Side-chain substitutions in an antibody Fv directed at a 4-fold beta flower domain-containing protein

The site on this 4-fold beta flower domain-containing protein poses a mixed chemical problem. Acidic side chains, which are costly to remove from water, lie beside a largely nonpolar stretch rich in proline and leucine, and a binder must accommodate both. All structures and binding outcomes described here are computed rather than measured.

Target sequence: MEPLYDRQGRVRAWLQEEHGRIISLQGCHLASIEGHSVYDRFGQHIGWWKNGHMRNSRGAVVVWAADAFGLGVIRPPLLPPPAEPTAPHVAATWQTRSTPPAHPARSASWAVEFPF

Starting Fv sequence: VH: DVQLQESGPSLVKPSQTLSLTCSVTGDSHLIKSASWIRKFPGNRLEYMGYVNFRGDTFYNPSLKSRISITRDTSKNQYYLDLNSVTTEDTATYYCANRTLKYWGQGTLVTVSA VL: DIVLTQSPATLSVTPGNSVSLSCRASQSIAYNLHWYQQKSHESPRLLIKYAKYLESGIPSRFSGSGSGTDFTLSINSVETEDFGMYFCQQSYQLPWTFGGGTKLEIK

Predicted starting complex, target first:
Amino acid sequence: MEPLYDRQGRVRAWLQEEHGRIISLQGCHLASIEGHSVYDRFGQHIGWWKNGHMRNSRGAVVVWAADAFGLGVIRPPLLPPPAEPTAPHVAATWQTRSTPPAHPARSASWAVEFPF
Amino acid sequence: DVQLQESGPSLVKPSQTLSLTCSVTGDSHLIKSASWIRKFPGNRLEYMGYVNFRGDTFYNPSLKSRISITRDTSKNQYYLDLNSVTTEDTATYYCANRTLKYWGQGTLVTVSA
Amino acid sequence: DIVLTQSPATLSVTPGNSVSLSCRASQSIAYNLHWYQQKSHESPRLLIKYAKYLESGIPSRFSGSGSGTDFTLSINSVETEDFGMYFCQQSYQLPWTFGGGTKLEIK
């Protein structure tokens, strides 16, 4: 799994790239990545994934992988990741998907709210 | 249980294109990305690039004009093309998933006149 | 590119003794350092992730430490199956890079 960092360089979530899944530090399903769209566990569209990072409906950066690019924000120093969850479970994806809104212009800002 | 296996020619002539296939078997739906790595004689490892779960690519700048990494999701296959090869491209070629946890067994490719 | 320098190049040890292998990065990579073992005619095997986390199925005699630029792989009470090549790898910046390796051999 790849750690996903917040604006302070803390690991906020994990990317299970092989499953297109964002999971919590405790191993719970937070979101699915399908193409460029990010959906929460209820199938609600909550953002876009590109270049190793997620942006919200205002085009602001939510979370990022260490090797992400095109952020447009200053990268903080990275804090140590916690241990990977020892028993991350494949969460069933059973929700229909809300229609993605129009893709916003990129913002040179960090998200003020997390959709998780 | 997932397995990666490299296949392709073991001998390639200089100036030709080296083409390799990485086939994913077993729980193949668990692998949606690939990296290519090569090991030169003398045990030096080089990261060549990736194709991720969305189909985005990265190529090592040392290879950028010569390398192409592609995928066919319907076949669970990932491809490496390296054009204009020289004897310096002689190496054992590995495919792996993007995070380098699952590796193929490797295939030796010799570039010789 | 971030250069990883491994030392020593060769380390001879009698089984049962403990060893430490060094990896130094040309710039800070925080904790984005991973350790691999490769035996003759085999593919690389992941041992340690993010400087210190033991991969599932790897014996507890392996451990990792360090951050920033200076990292260590330790093997407590080396067993005969541990002989082979050891590589460090950084995932901080693309292109990802590997160290030159340390050969662990029987004394």
């Amino acid at each position: 799994m790849e750690p996903l960092y917040d604006r302070q360089g803390r690991v906020r979530a994990w990317l299970q790239e092989e499953h297109g899944r964002i999971i919590s530090l405790q191993g719970c399903h937070l979101a699915s990545i399908e193409g460029h769209s990010v959906y929460d566990r209820f199938g609600q569209h909550i953002g876009w994934w590109k270049n190793g990072h997620m942006r919200n409906s205002r085009g602001a950066v939510v979370v990022w992988a260490a090797d992400a690019f095109g952020l447009g924000v200053i990268r903080p120093p990275l804090l140590p990741p916690p241990a990977e969850p020892t028993a991350p479970h494949v969460a069933a994806t059973w929700q229909t998907r809300s229609t993605p809104p129009a893709h916003p212009a990129r913002s040179a800002s960090w998200a003020v709210e997390f959709p998780f | 249980d997932v397995q990666l296996q490299e296949s392709g020619p073991s001998l390639v002539k200089p100036s030709q294109t080296l083409s390799l296939t990485c086939s994913v078997t077993g729980d193949s739906h668990l692998i949606k990305s690939a990296s290519w790595i090569r090991k030169f004689p003398g045990n030096r490892l080089e990261y060549m690039g990736y194709v991720n779960f969305r189909g985005d690519t990265f190529y090592n700048p040392s290879l950028k004009s010569r390398i192409s990494i592609t995928r066919d999701t319907s076949k669970n296959q990932y491809y490496l093309d390296l054009n204009s090869v020289t004897t310096e491209d002689t190496a054992t070629y590995y495919c792996a998933n993007r995070t380098l946890k699952y590796w193929g067994q490797g295939t030796l490719v010799t570039v010789s006149a | 590119d971030i250069v990883l320098t491994q030392s020593p190049a060769t380390l001879s040890v009698t089984p049962g003794n403990s060893v430490s292998l060094s990896c130094r990065a040309s710039q800070s990579i925080a904790y984005n350092l991973h350790w691999y073992q490769q035996k003759s005619h085999e593919s690389p095997r992941l041992l340690i992730k993010y400087a210190k986390y033991l991969e599932s199925g790897i014996p507890s005699r392996f451990s990792g430490s360090g951050s920033g630029t200076d990292f260590t792989l330790s093997i407590n009470s080396v067993e005969t199956e541990d002989f082979g090549m050891y590589f460090c790898q950084q995932s901080y910046q693309l292109p990802w890079t590997f160290g030159g390796g340390t050969k662990l051999e029987i004394k």

Binder residues are marked HC (heavy chain) or LC (light chain) and numbered sequentially along each chain. In the starting model, HC loops meet target Glu2, Glu17 and Glu18, while the LC follows the target segment from Leu78 to Glu84.

With the starting design as the baseline, LC Y53I lowers predicted affinity. In CDR-L2, LC Tyr53 hydrogen-bonds to the backbone of target Pro81 and rests against Pro82 and Ala83. Isoleucine only grazes the two prolines, suggesting that a branched side chain covers this surface less well than a flat ring. Tyrosine is retained.

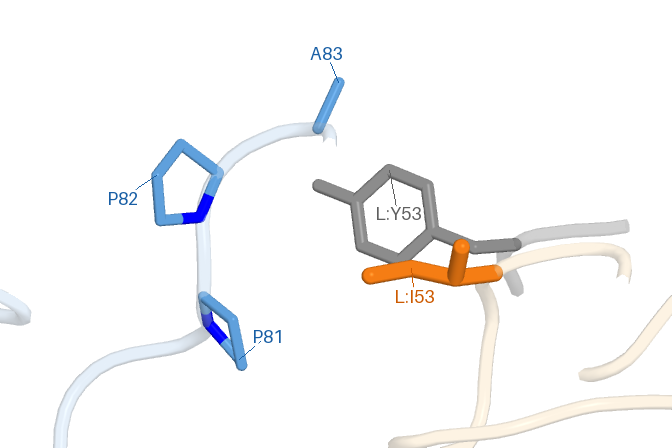
LC Y53I beside target Pro81, Pro82 and Ala83, with the old side chain in gray, the new one in orange and target residues in blue. Dashes in these pictures mark polar contacts in a single prediction; only those that persist from model to model count as bonds in the text.

Variant LC K49Q shows a large loss in predicted affinity and is discarded. The framework residue LC Lys49 forms a salt bridge with target Glu84, which neutral glutamine cannot reproduce. The variant yields no reliable bound structure, so the importance of that charge pair is an inference.

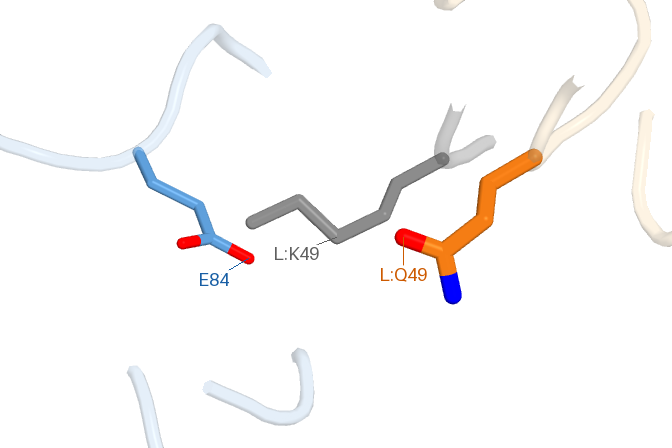
LC K49Q with target Glu84.

The LC Y50K variant is predicted to bind far less tightly than the baseline. LC Tyr50, in CDR-L2, lies against target Pro3 and Pro81, whereas the lysine variant cannot be placed on the target with confidence. Burying a charge against these nonpolar rings may be the cost, and the baseline stands.

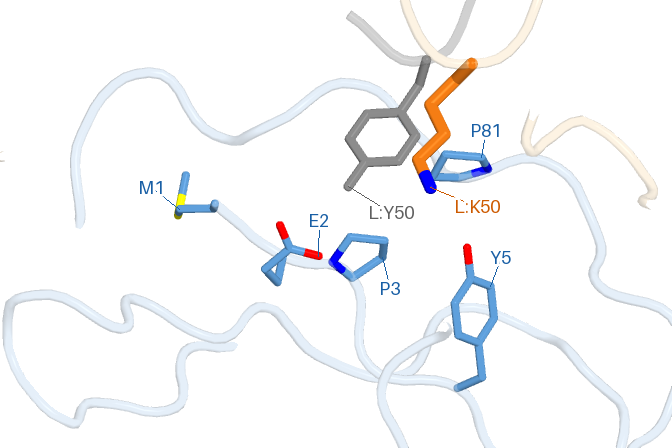
LC Y50K with target Met1, Glu2, Pro3, Tyr5 and Pro81.

With HC T99L, predicted affinity increases relative to the baseline. Both threonine and leucine at this CDR-H3 position contact target Glu2, and in the variant HC Phe53 also reaches target Leu15. The larger nonpolar side chain may fill the interface better or subtly reseat the HC loops. This variant becomes the baseline.

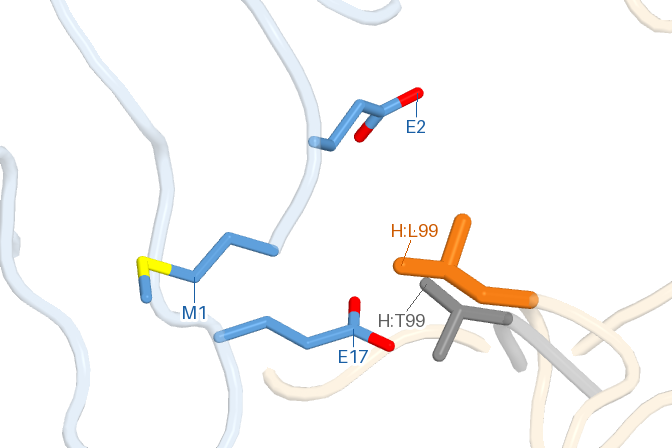
HC T99L with target Met1, Glu2 and Glu17.

Relative to the new baseline, LC Y53F makes the modelled interaction neither stronger nor weaker. The tyrosine here hydrogen-bonds to the backbone of target Pro81 and Ala83. Phenylalanine gives up those bonds but covers Pro81 through Ala83, suggesting that the ring matters more than the hydroxyl. Elsewhere, HC Arg54 loses its packing against target Gly35, and LC Trp96 its contacts with target Asp67. The substitution is not kept.

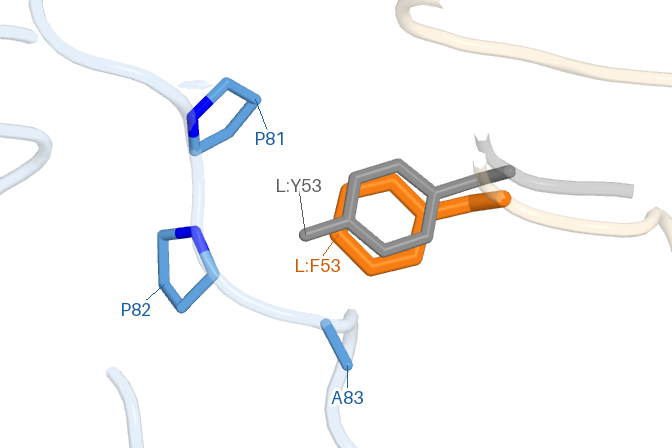
LC Y53F with target Pro81, Pro82 and Ala83.

For variant HC Y50F, computed affinity is similar to the baseline. Neither ring at this CDR-H2 position makes a persistent target contact, so removing the hydroxyl appears to cost the interface little. Tyrosine stays.

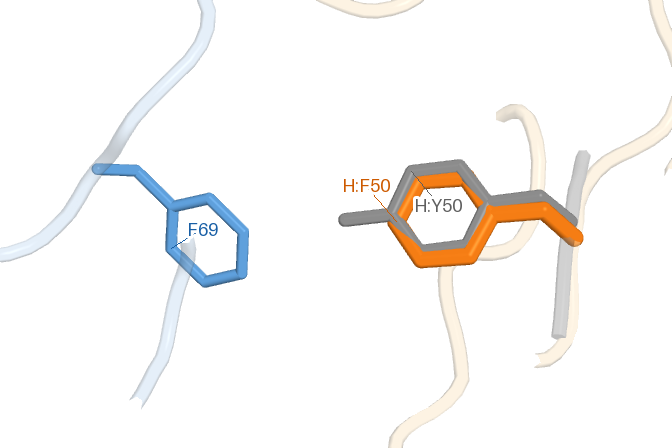
HC Y50F with target Phe69.

LC Y50Q keeps predicted affinity at about baseline and is not adopted. Glutamine preserves the contact with target Pro81 but loses the one with Pro3, while LC Tyr31 gains a contact with Pro81 that may compensate. A ring is apparently dispensable here, which points to charge as a likelier cause of the lysine result.

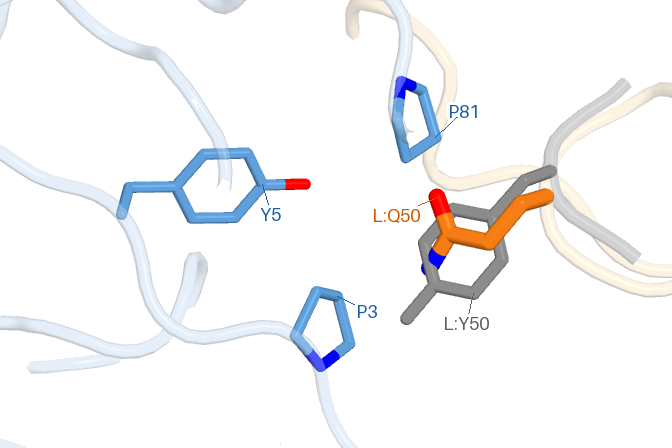
LC Y50Q with target Pro3, Tyr5 and Pro81.

Variant LC W96R gives a gain in predicted affinity. In CDR-L3, LC Trp96 touches and hydrogen-bonds to target Asp67, and arginine replaces these contacts with a salt bridge. Pairing the carboxylate with a cation plausibly outweighs the loss of a hydrogen bond from HC Arg54 to target His36 and of packing between HC Arg98 and target Glu17. The baseline now carries HC T99L and LC W96R.

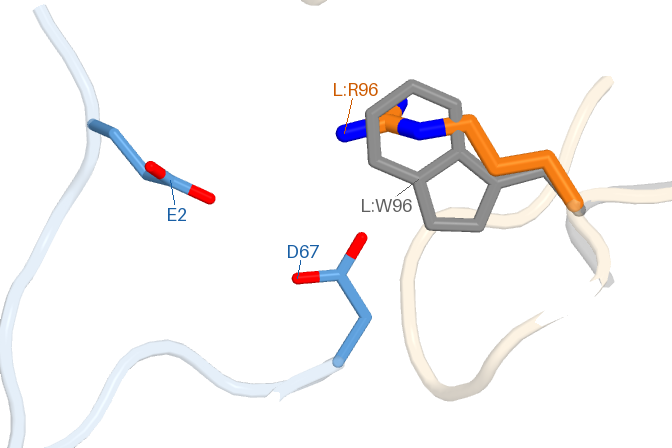
LC W96R with target Glu2 and Asp67.

On this background, the LC Y53F variant is expected to bind about as tightly as the baseline. Phenylalanine again forfeits the backbone hydrogen bonds while lying along target Pro81, Pro82 and Ala83, and LC Tyr92 gains packing against target Arg75. The ring again seems sufficient, and the baseline is unchanged.

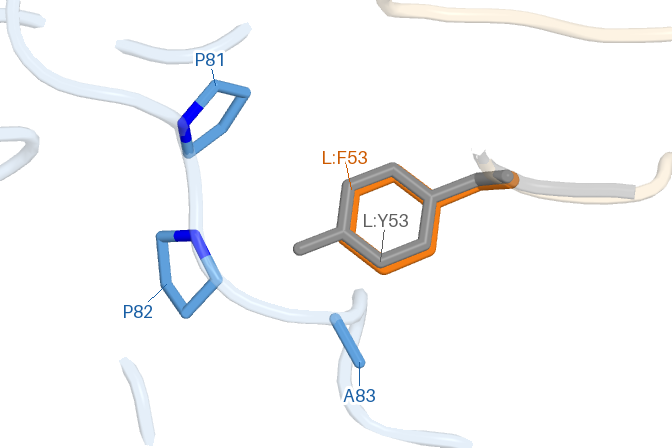
LC Y53F beside target Pro81, Pro82 and Ala83.

With LC Y92F, predicted affinity roughly matches the baseline. This CDR-L3 residue hydrogen-bonds to target Arg75 through its own backbone and leans on target Leu78, and neither contact requires the hydroxyl. HC Arg54 regains its bond to target His36 without evident benefit. The variant is set aside.

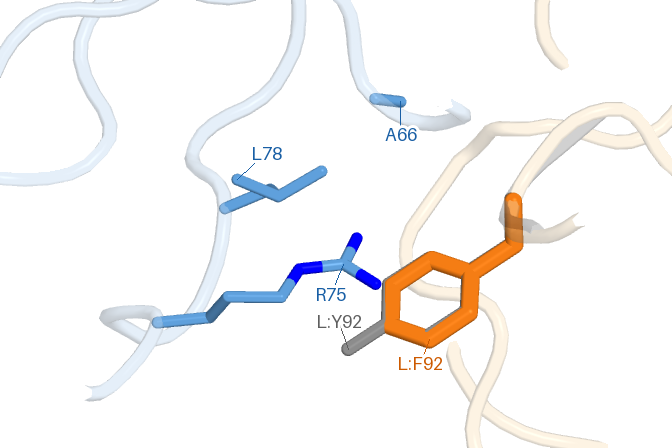
LC Y92F with target Ala66, Arg75 and Leu78.

HC H29S leaves the modelled interaction about as strong as before and is not carried forward. Histidine and serine both merely brush target Glu18, consistent with a peripheral role for this CDR-H1 position.

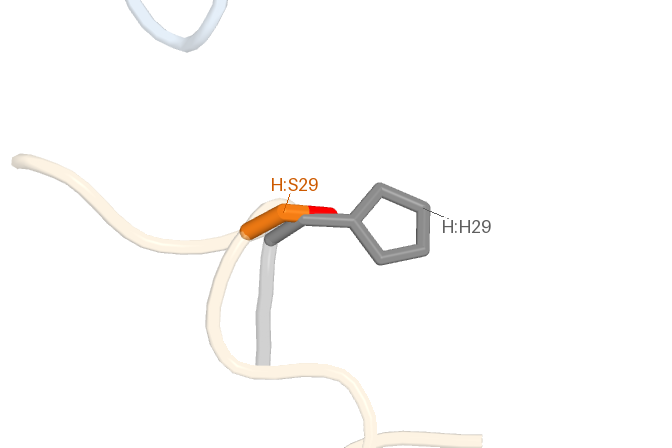
HC H29S, with no target residue near enough to be drawn.

For variant LC L94I, predicted affinity is similar to the baseline. Both isomers sit against target Asp67 and Phe69 from CDR-L3, so this contact seems to tolerate a shift in side-chain branching. Leucine is retained.

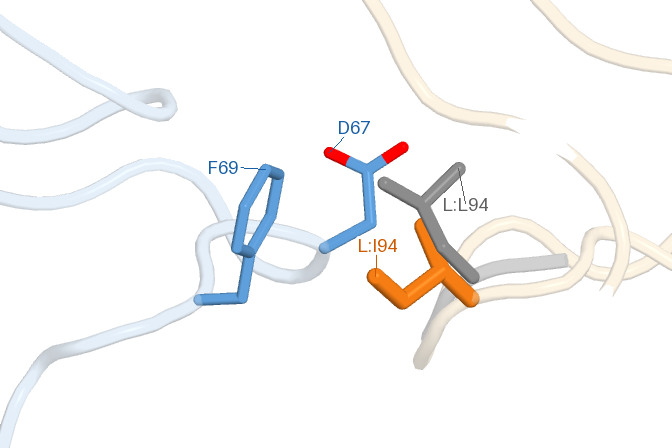
LC L94I with target Asp67 and Phe69.

LC R96K holds computed affinity near baseline. Lysine maintains the salt bridge to target Asp67, suggesting that positive charge counts for more than the particular shape of the guanidinium group. Arginine remains in place.

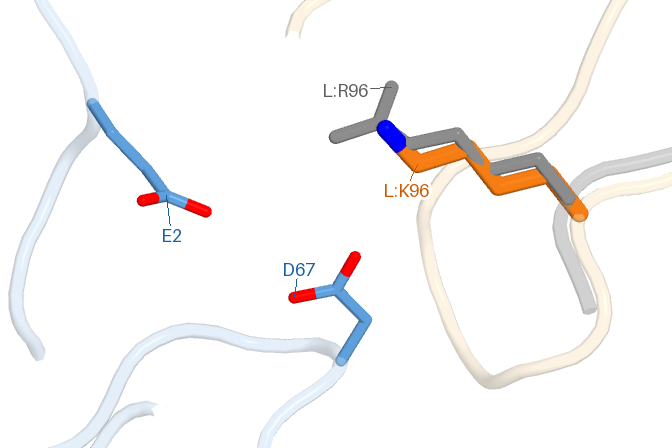
LC R96K with target Glu2 and Asp67.

Variant LC Y50E shows a large loss in predicted affinity and is dropped. No dependable bound structure emerges, so the fate of the contacts with target Pro3 and Pro81 is unknown. Because similarly sized glutamine is tolerated while glutamate and lysine are not, the position appears to disfavor charge of either sign.

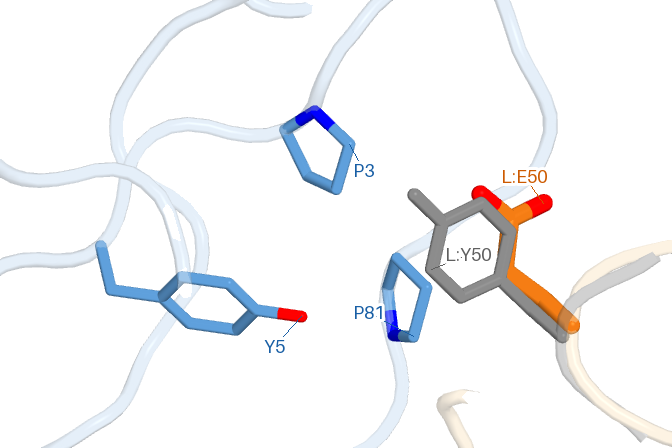
LC Y50E laid onto the earlier design's pose, with target Pro3, Tyr5 and Pro81.

The LC Y53E variant is predicted to bind far less tightly than the baseline. Glutamate sustains none of tyrosine's contacts with target Pro81 through Ala83, and LC Tyr31 loses contact with target Leu79. Repulsion from nearby target Glu84 may add to the cost of removing the ring. Tyrosine is kept.

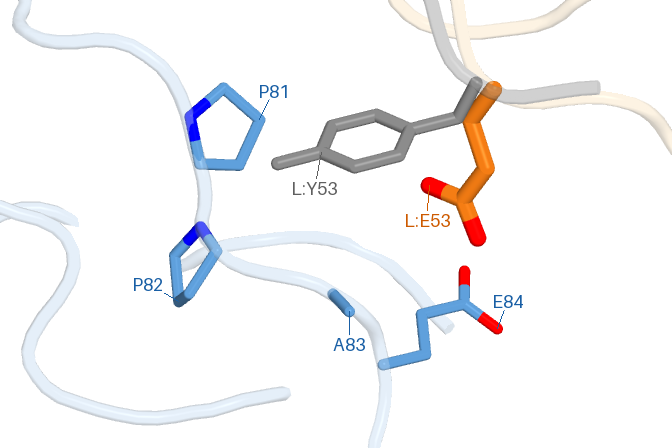
LC Y53E with target Pro81, Pro82, Ala83 and Glu84.

With HC S33R, predicted affinity decreases sharply. In the baseline, HC Ser33 of CDR-H1 hydrogen-bonds to target Glu17, whereas arginine makes only glancing contact with Glu17 and Asp67. HC Lys32 gains a contact with target Glu17, but HC Phe53 loses target Leu15, Gly20 and Ile33. The long side chain probably disrupts this neighboring packing without securing a salt bridge in return, and it is not kept.

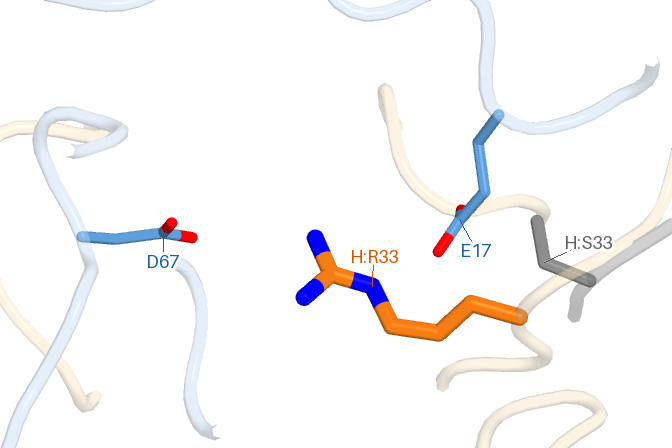
HC S33R with target Glu17 and Asp67.

The best design overall combines HC T99L and LC W96R. It is predicted to bind far better than the starting Fv, and its interface is modelled with confidence.

Final Fv sequence: VH: DVQLQESGPSLVKPSQTLSLTCSVTGDSHLIKSASWIRKFPGNRLEYMGYVNFRGDTFYNPSLKSRISITRDTSKNQYYLDLNSVTTEDTATYYCANRLLKYWGQGTLVTVSA VL: DIVLTQSPATLSVTPGNSVSLSCRASQSIAYNLHWYQQKSHESPRLLIKYAKYLESGIPSRFSGSGSGTDFTLSINSVETEDFGMYFCQQSYQLPRTFGGGTKLEIK

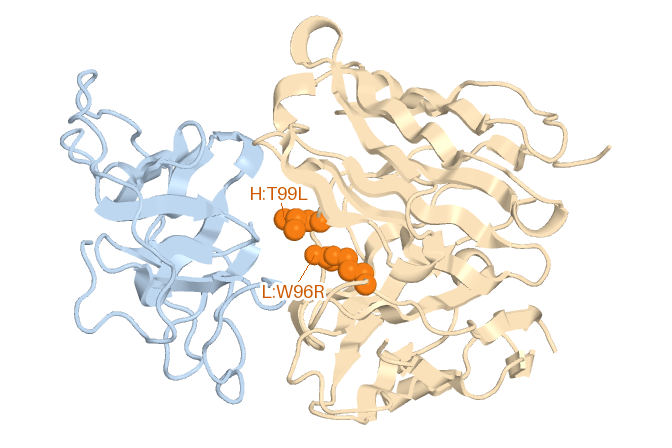
The whole final complex, with the target in pale blue, the binder in pale orange and the side chains introduced by HC T99L and LC W96R as orange spheres.

The predictions favor cations placed where they can pair with target carboxylates: lysine at LC 49 for Glu84, and arginine or lysine at LC 96 for Asp67. They also favor leucine over threonine at HC 99, beside target Glu2. Along the target's prolines, they favor an aromatic ring at LC 53 and an uncharged residue, tyrosine or glutamine, at LC 50. The final model also has HC Arg98 pairing with target Glu2 and Glu17, HC Phe53 covering target Leu15 and Ile33, and LC Tyr31 lying on target Leu79 and Pro80, although no variant tests these positions.

The changes tried at HC 29, HC 50, LC 92 and LC 94 make little predicted difference. The predictions argue against neutralizing LC Lys49, placing a charge at LC 50, removing the ring at LC 53, and replacing the small HC Ser33 with bulky arginine, even with acidic target residues nearby.